The target is a DUF2087 domain-containing protein from Cellulomonadaceae.

Target sequence: MDPTADDARALARGASQLAALSQPDVAAVVASLPRRPGSTASLTEVATAAGLDIRAVGKAVARGRDAGVLRLEGDAVGLDPDGADRAVADLVARTPLGAALVERPELRAEAPYGMVHGVPSGEQAHALLQVVVEQLPREEMTEPQVTALLGHLGDDPVGLRRALVDAGLPWRTPDGSRYRRQDAA

Starting binder: MFYKKLIKASLFLVISLFSTNPKFSKKEKEEAFKKAKKLKKNGDPKGAYKFIKKSLKLLKKKS

Folding the sequences together gives this model.
């Protein structure tokens, strides 16, 4: 099994939704819709609000449906937040941190896209850092190696590395040149 | 809006794939991180999808 193919498939799906959203008519339709979840507008209402003729609305809605960003039931057009949420969930599930946090909703709030933003602080910081360490390989690593691996767990891998060291995770060799996971039981 | 979540999740997965691929240099990984950070702030769906497509081609080429 090639897990890279699944990663590429999730990314291609997300790219397809973003490509649809970048098209002017689709963007105009999306912008014209009520922002309340579940709200809809008729094709005629969308045409008026978006400044598009009804044929252009129909084509934009069809494209948005195919990409999973819009839905149409009868003549009622709405945002498809479930489609976008499913695409996001698929992407997050491909990340090690996102997969590890499926059963930890309190920690998921601290890593909302399967990635740590900045350096964890607050009540859940230590617990989140422990999960981060669990995603690292067990072999001893150099500082550049551990920093590179942390780059797929957070958007500030240097800061995250320092936070792990400050929390006692992972261990460092006495000369500070190597890193090893703390969770070795 | 909701597409910001999609941009963030997509860019994080791309960065994760670059970070774990030894065929990318440290400089290439740092440049990708920097570009992804800028695209996350901008919330630009066109820029994001172009970056994702380019990244997929590079990942396939170096796989």
């Amino acid at each position: 099994m090639d897990p890279t193919a699944d990663d590429a498939r999730a990314l291609a799906r997300g790219a397809s939704q973003l490509a649809a959203l970048s098209q002017p008519d689709v963007a105009a339709v999306v912008a014209s819709l009520p922002r309340r979840p579940g709200s809809t507008a008729s094709l005629t209402e969308v045409a008026t609000a978006a400044g598009l003729d009804i044929r252009a609305v129909g084509k934009a809605v069809a494209r948005g449906r195919d990409a999973g960003v819009l839905r149409l039931e009868g003549d009622a057009v709405g945002l498809d937040p479930d489609g976008a949420d499913r695409a996001v969930a698929d992407l997050v599930a491909r990340t090690p941190l996102g997969a590890a946090l499926v059963e930890r909703p309190e920690l998921r709030a601290e890593a909302p896209y399967g990635m740590v933003h900045g350096v964890p602080s607050g009540e859940q910081a230590h617990a989140l850092l422990q999960v981060v360490v669990e995603q690292l390989p067990r072999e001893e690593m150099t500082e550049p190696q551990v920093t590179a691996l942390l780059g797929h767990l957070g958007d500030d891998p240097v800061g995250l590395r320092r936070a792990l060291v400050d929390a006692g995770l992972p261990w460092r060799t006495p000369d500070g040149s190597r890193y090893r996971r703390q969770d070795a039981a | 809006m909701f597409y910001k979540k999609l941009i963030k999740a997509s860019l994080f997965l791309v960065i994760s794939l670059f970070s774990t691929n030894p065929k990318f240099s440290k400089k290439e990984k740092e440049e990708a991180f920097k570009k992804a950070k800028k695209l996350k702030k901008n919330g630009d769906p066109k820029g994001a999808y172009k970056f994702i497509k380019k990244s997929l081609k590079l990942l396939k080429k170096k796989s």

All structures and binding outcomes here were predicted by computation, and none was measured.

The first step put tryptophan in place of Phe12, in the binder's first helix, and predicted binding improved. Phenylalanine had rested against the target's Tyr113, Met115 and His117. Tryptophan kept Met115 and reached His152, Leu153 and Gly154 instead of the other two. Its ring NH, a hydrogen-bond donor that phenylalanine lacks, may have suited these target loops. The edit was carried forward.

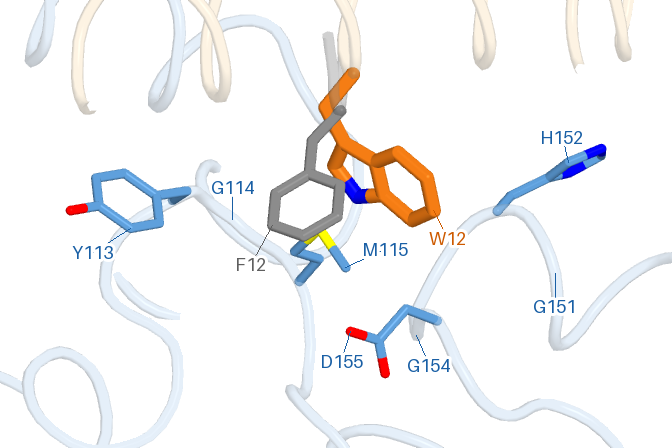
Tryptophan (orange) in place of Phe12 (gray), with target residues in blue, including Tyr113, Met115 and His152. Dashes in these pictures mark polar contacts in a single prediction; only those that persist from model to model count as bonds in the text.

Next came phenylalanine in place of Leu6, also in the first helix. Predicted binding was sharply reduced. Leucine had fitted against the target's Gly14, Gln17, Leu18 and Val88, whereas the variant could not be placed on the target with confidence. A rigid ring was probably too bulky for that space between helices, and leucine stayed.

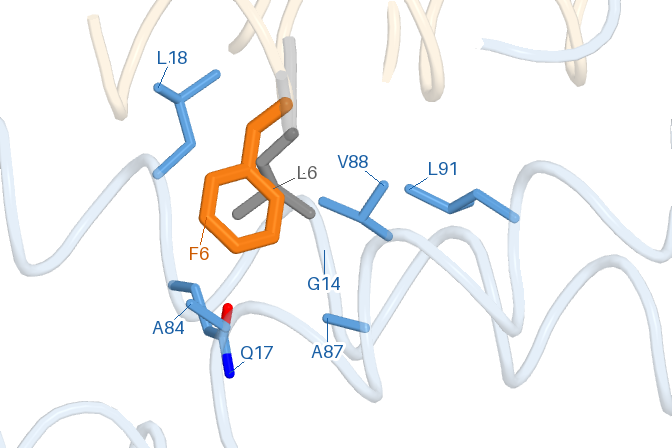
Phenylalanine in place of Leu6, near the target's Gly14, Gln17, Leu18 and Val88.

The third step combined arginine in place of Lys5 with tyrosine in place of Ser19, and the pair improved predicted binding. Arginine kept lysine's contact with the target's Tyr113 and added a salt bridge to Asp85. Farther along the first helix, serine had only grazed the target's His152, while tyrosine lay against both His152 and Ala148. Either the charge pairing or the broader packing could have been responsible. Both edits joined the best design so far.

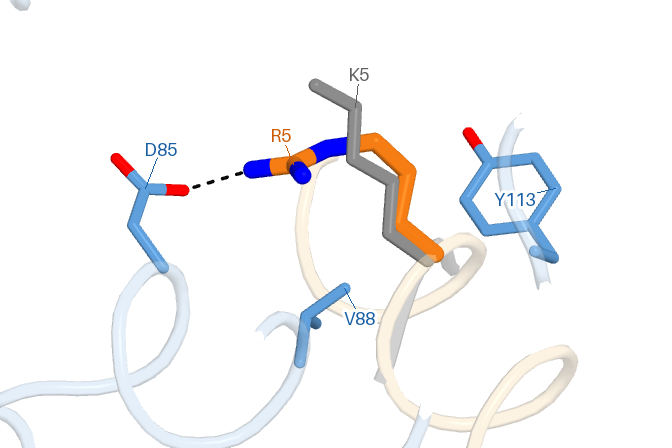
Arginine in place of Lys5, with the target's Asp85, Val88 and Tyr113.

Glutamate in place of Phe33, together with glutamate in place of Ala48, greatly reduced predicted binding. Phe33, in the binder's second helix, had touched the target's Gly151, and Ala48, in the third, had brushed Leu18. No reliable binding arrangement emerged. Charges in these nonpolar positions may have upset the interface or the binder's fold, though neither edit could be blamed individually. Both were dropped.

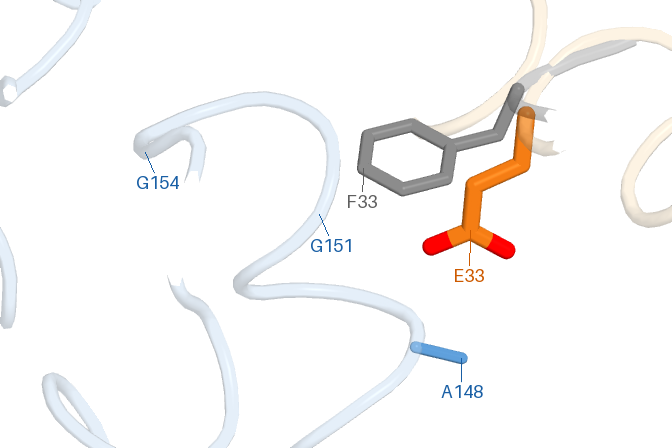
Glutamate in place of Phe33, overlaid on the earlier design's pose, near the target's Ala148, Gly151 and Gly154.

With alanine in place of Leu13, predicted binding was again much reduced. From the middle of the first helix, leucine had spanned the target's Leu11, Leu91, Arg94 and Thr95. Alanine reached only Leu91, which suggested that a larger hydrophobic side chain was needed to fill this spot. Leucine was retained.

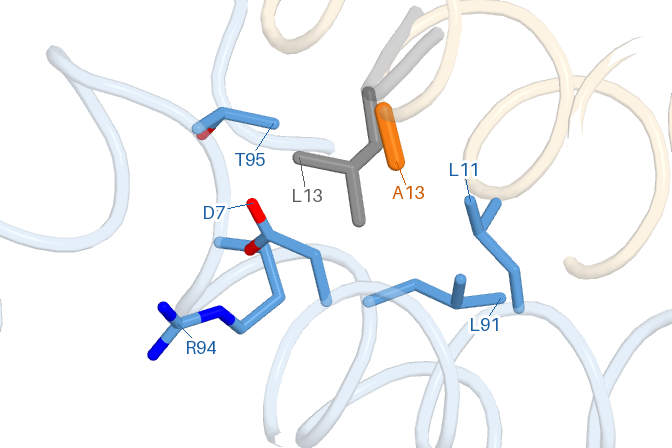
Alanine in place of Leu13, among the target's Leu11, Leu91, Arg94 and Thr95.

The sixth step, glutamate in place of Lys8, left predicted binding essentially unchanged. Both side chains leaned on the target's Tyr113 from the first helix, so the sign of the charge seemed to matter little there. The best design so far kept lysine.

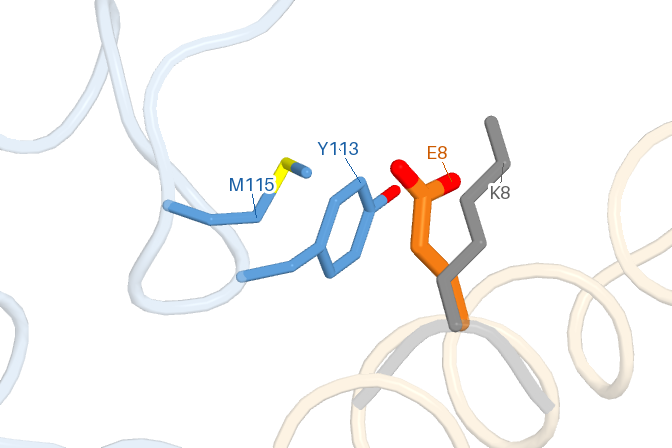
Glutamate in place of Lys8, beside the target's Tyr113 and Met115.

Glutamate in place of Tyr3 also left predicted binding about unchanged. Near the start of the first helix, tyrosine had packed against the target's Leu21, while glutamate only skimmed Leu18 and Leu21. The ring's contact was apparently dispensable, but the edit brought no advantage and was not kept.

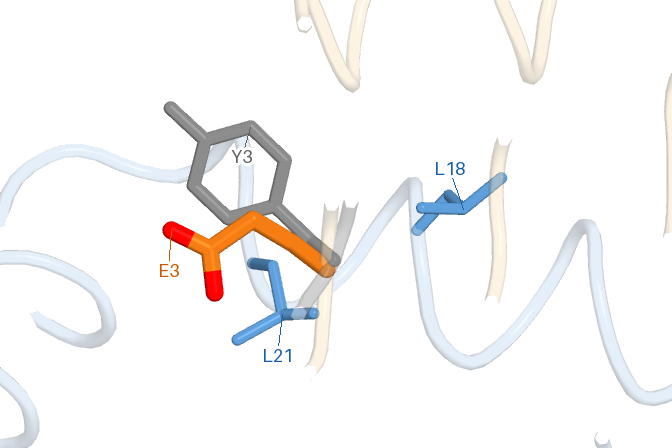
Glutamate in place of Tyr3, next to the target's Leu18 and Leu21.

Leucine in place of Phe51, in the third helix, reduced predicted binding substantially. Neither residue made a lasting contact with the target. Elsewhere, the binder's Ala9 lost the target's Val88, and its Pro45 lost the target's Leu18. Phe51 may have braced the binder's helices from within, although the contacts alone did not establish that. It stayed.

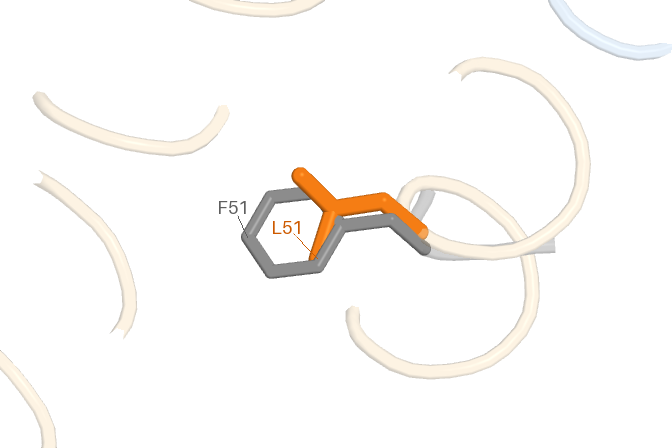
Leucine in place of Phe51, with no target residue close enough to be drawn.

The ninth step paired phenylalanine in place of Leu6 with isoleucine in place of Leu13. Predicted binding was heavily reduced. The leucines had anchored the first helix against the target's Leu18 and Val88, and its Leu11 and Leu91, respectively, but the variant found no convincing position. Since phenylalanine alone had already done similar damage, this said little about isoleucine. Neither edit was adopted.

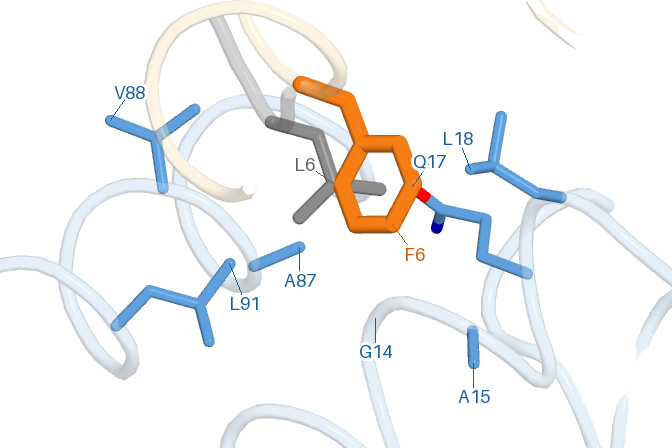
Phenylalanine in place of Leu6, with the target's Gly14, Leu18, Val88 and Leu91.

Asparagine in place of Tyr49 brought a large reduction in predicted binding. From the third helix, tyrosine had covered the target's Ala15, Leu18 and Ala19, and asparagine held only Ala19. A short polar side chain was probably a poor cover for this nonpolar helix face, so tyrosine remained.

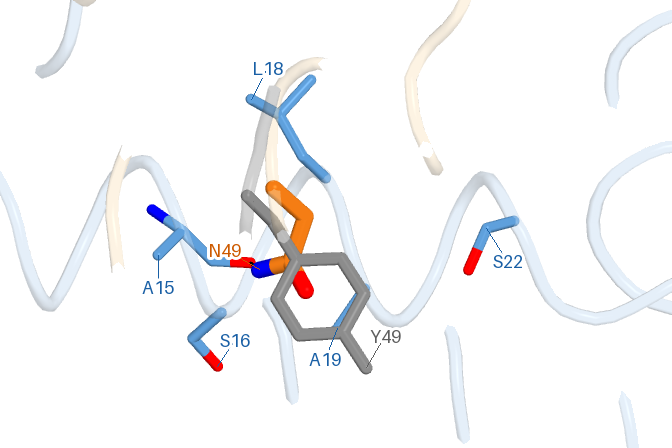
Asparagine in place of Tyr49, facing the target's Ala15, Leu18 and Ala19.

When the edit was glycine in place of Ser16, predicted binding was strongly reduced. Serine had only lightly touched the target's Thr95, Pro96 and His152, and glycine made no consistent contact. The binder's Trp12 and Ile15 also lost the target's His152. Glycine tends to destabilize helices, so a looser first helix may have mattered more than serine's own contacts. The edit was discarded.

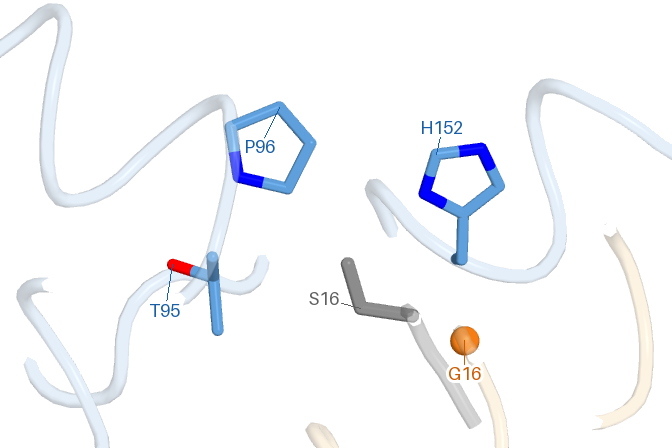
Glycine in place of Ser16, near the target's Thr95, Pro96 and His152.

The twelfth step, alanine in place of Ile52, reduced predicted binding by a wide margin. Isoleucine had joined the third helix to the target's Leu11 and Ala15, and without it the complex could not be modelled confidently. A methyl group probably left a gap in that hydrophobic packing. Isoleucine was kept.

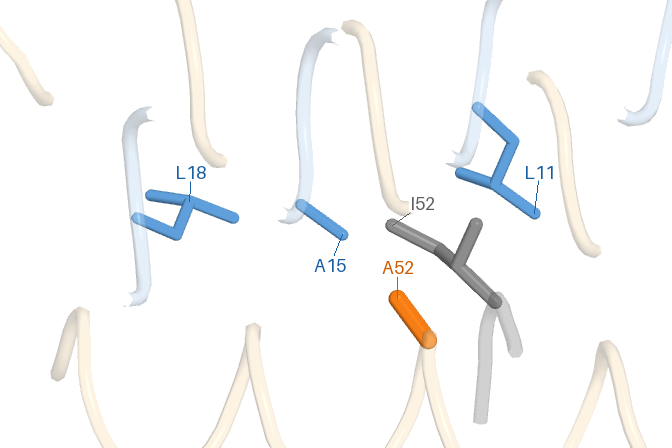
Alanine in place of Ile52, opposite the target's Leu11, Ala15 and Leu18.

Leucine in place of Ala9 came with arginine in place of Lys40, and predicted binding was markedly reduced. Leucine added the target's Val92 and Tyr113 to alanine's contacts with Val88 and Leu91. In the second helix, lysine had grazed the target's Met115, whereas arginine hydrogen-bonded to the backbone of Gly151. However, the binder's Arg5 lost its salt bridge, and its Leu13 slipped off the target's Leu91 and Thr95. Extra bulk at position 9 may have displaced the first helix, though the edits were not separated. Both were left out.

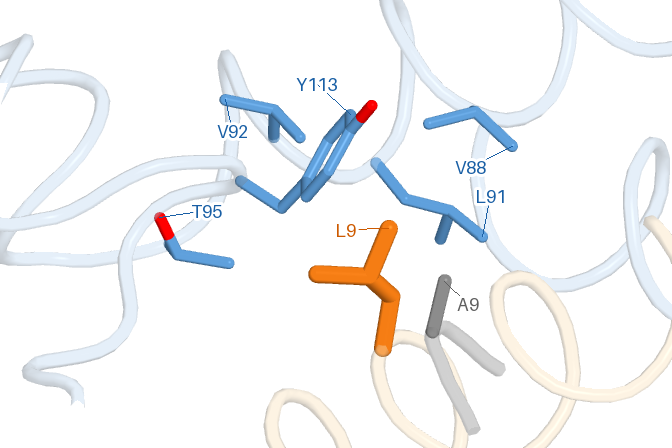
Leucine in place of Ala9, against the target's Val88, Leu91, Val92 and Tyr113.

Valine in place of Ala9, plus aspartate in place of Leu56, left predicted binding severely reduced. Ala9 had sat against the target's Val88 and Leu91, and Leu56, late in the third helix, against Ala8 and Leu11. The variant had no dependable placement. Crowding from branched valine, a charge on a hydrophobic patch, or both could have explained this. The best design so far stood.

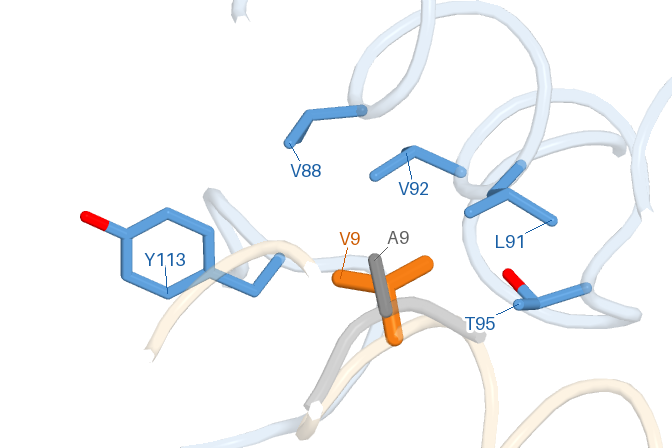
Valine in place of Ala9, close to the target's Val88, Leu91 and Val92.

Phenylalanine in place of Ile7 considerably reduced predicted binding, although both residues met the target's Leu18 from the first helix. Contacts shifted elsewhere, with the binder's Pro45 losing Leu18 and its Lys40 gaining a hydrogen bond to the target's His117. The ring may have disturbed how the binder's helices sat together, but the contacts gave no clear cause. Isoleucine stayed.

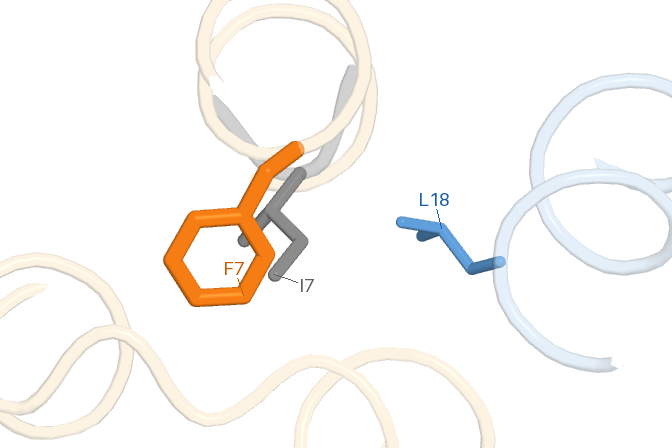
Phenylalanine in place of Ile7, beside the target's Leu18.

Asparagine in place of Trp12 improved predicted binding. In the best design so far, tryptophan had hydrogen-bonded to the backbone of the target's Gly114 and His152 and packed widely across both loops. Asparagine bonded to the backbone of Tyr113 and touched only Tyr113 and Met115, while the binder's Ile15 gained Met115 and its Ser16 settled against His152. Both residues that outdid phenylalanine could donate a hydrogen bond, and the smaller one perhaps let its neighbours approach more closely. Asparagine was carried forward.

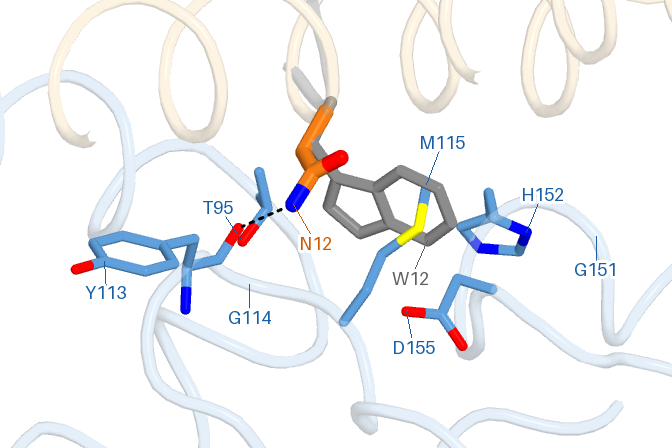
Asparagine in place of Trp12, with the target's Tyr113, Gly114, Met115 and His152.

With methionine in place of Lys8, predicted binding was effectively unchanged. Methionine lay against the target's Tyr113 just as lysine and glutamate had, suggesting that a long side chain sufficed whatever its charge. Lysine was retained.

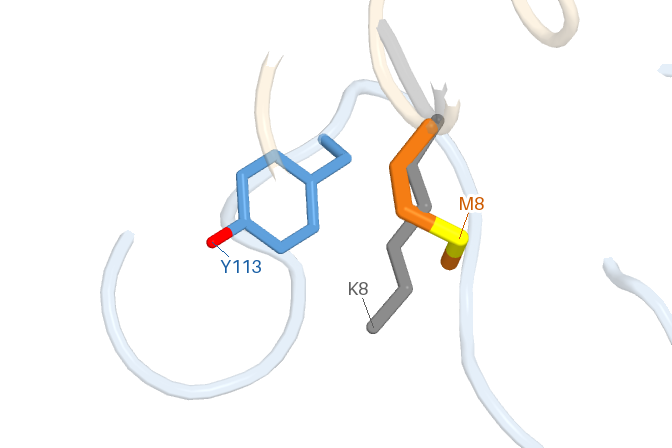
Methionine in place of Lys8, alongside the target's Tyr113.

The best design overall carried Arg5, Asn12 and Tyr19. Its predicted binding was greatly improved over the start, and its interface was modelled with confidence.

Final binder: MFYKRLIKASLNLVISLFYTNPKFSKKEKEEAFKKAKKLKKNGDPKGAYKFIKKSLKLLKKKS

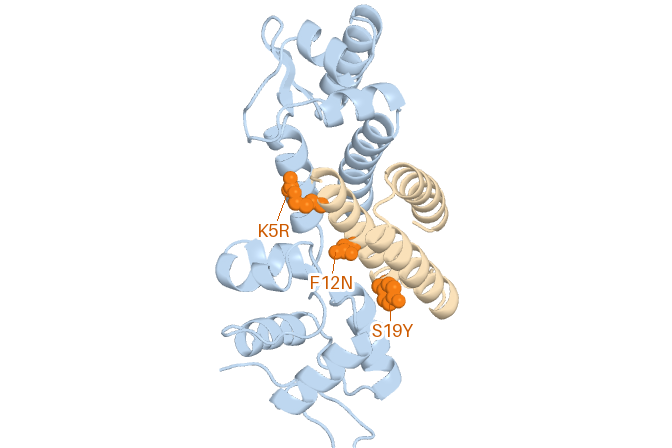
The final complex, with the target in pale blue, the binder in pale orange and the side chains that differ from the start as orange spheres.

The predictions favored a closely fitted hydrophobic core: the binder's Leu6, Ile7 and Leu13 in the first helix, and Tyr49 and Ile52 in the third, covering the target's Leu11, Ala15, Leu18, Val88 and Leu91. Around that core, they favored a small hydrogen-bond donor at binder position 12, facing the backbone of the target's Tyr113. Arg5 near the target's Asp85 and Tyr19 against its His152 were favored as a pair. Binder positions 3 and 8 tolerated the changes tried.

The predictions argued against phenylalanine at binder positions 6 and 7, smaller residues at 13, 49 and 52, glycine at 16, and leucine at 51, even though that position lay off the interface. Enlarging Ala9 or putting acidic residues at 33, 48 or 56 also looked risky, but those edits were tested only in combinations.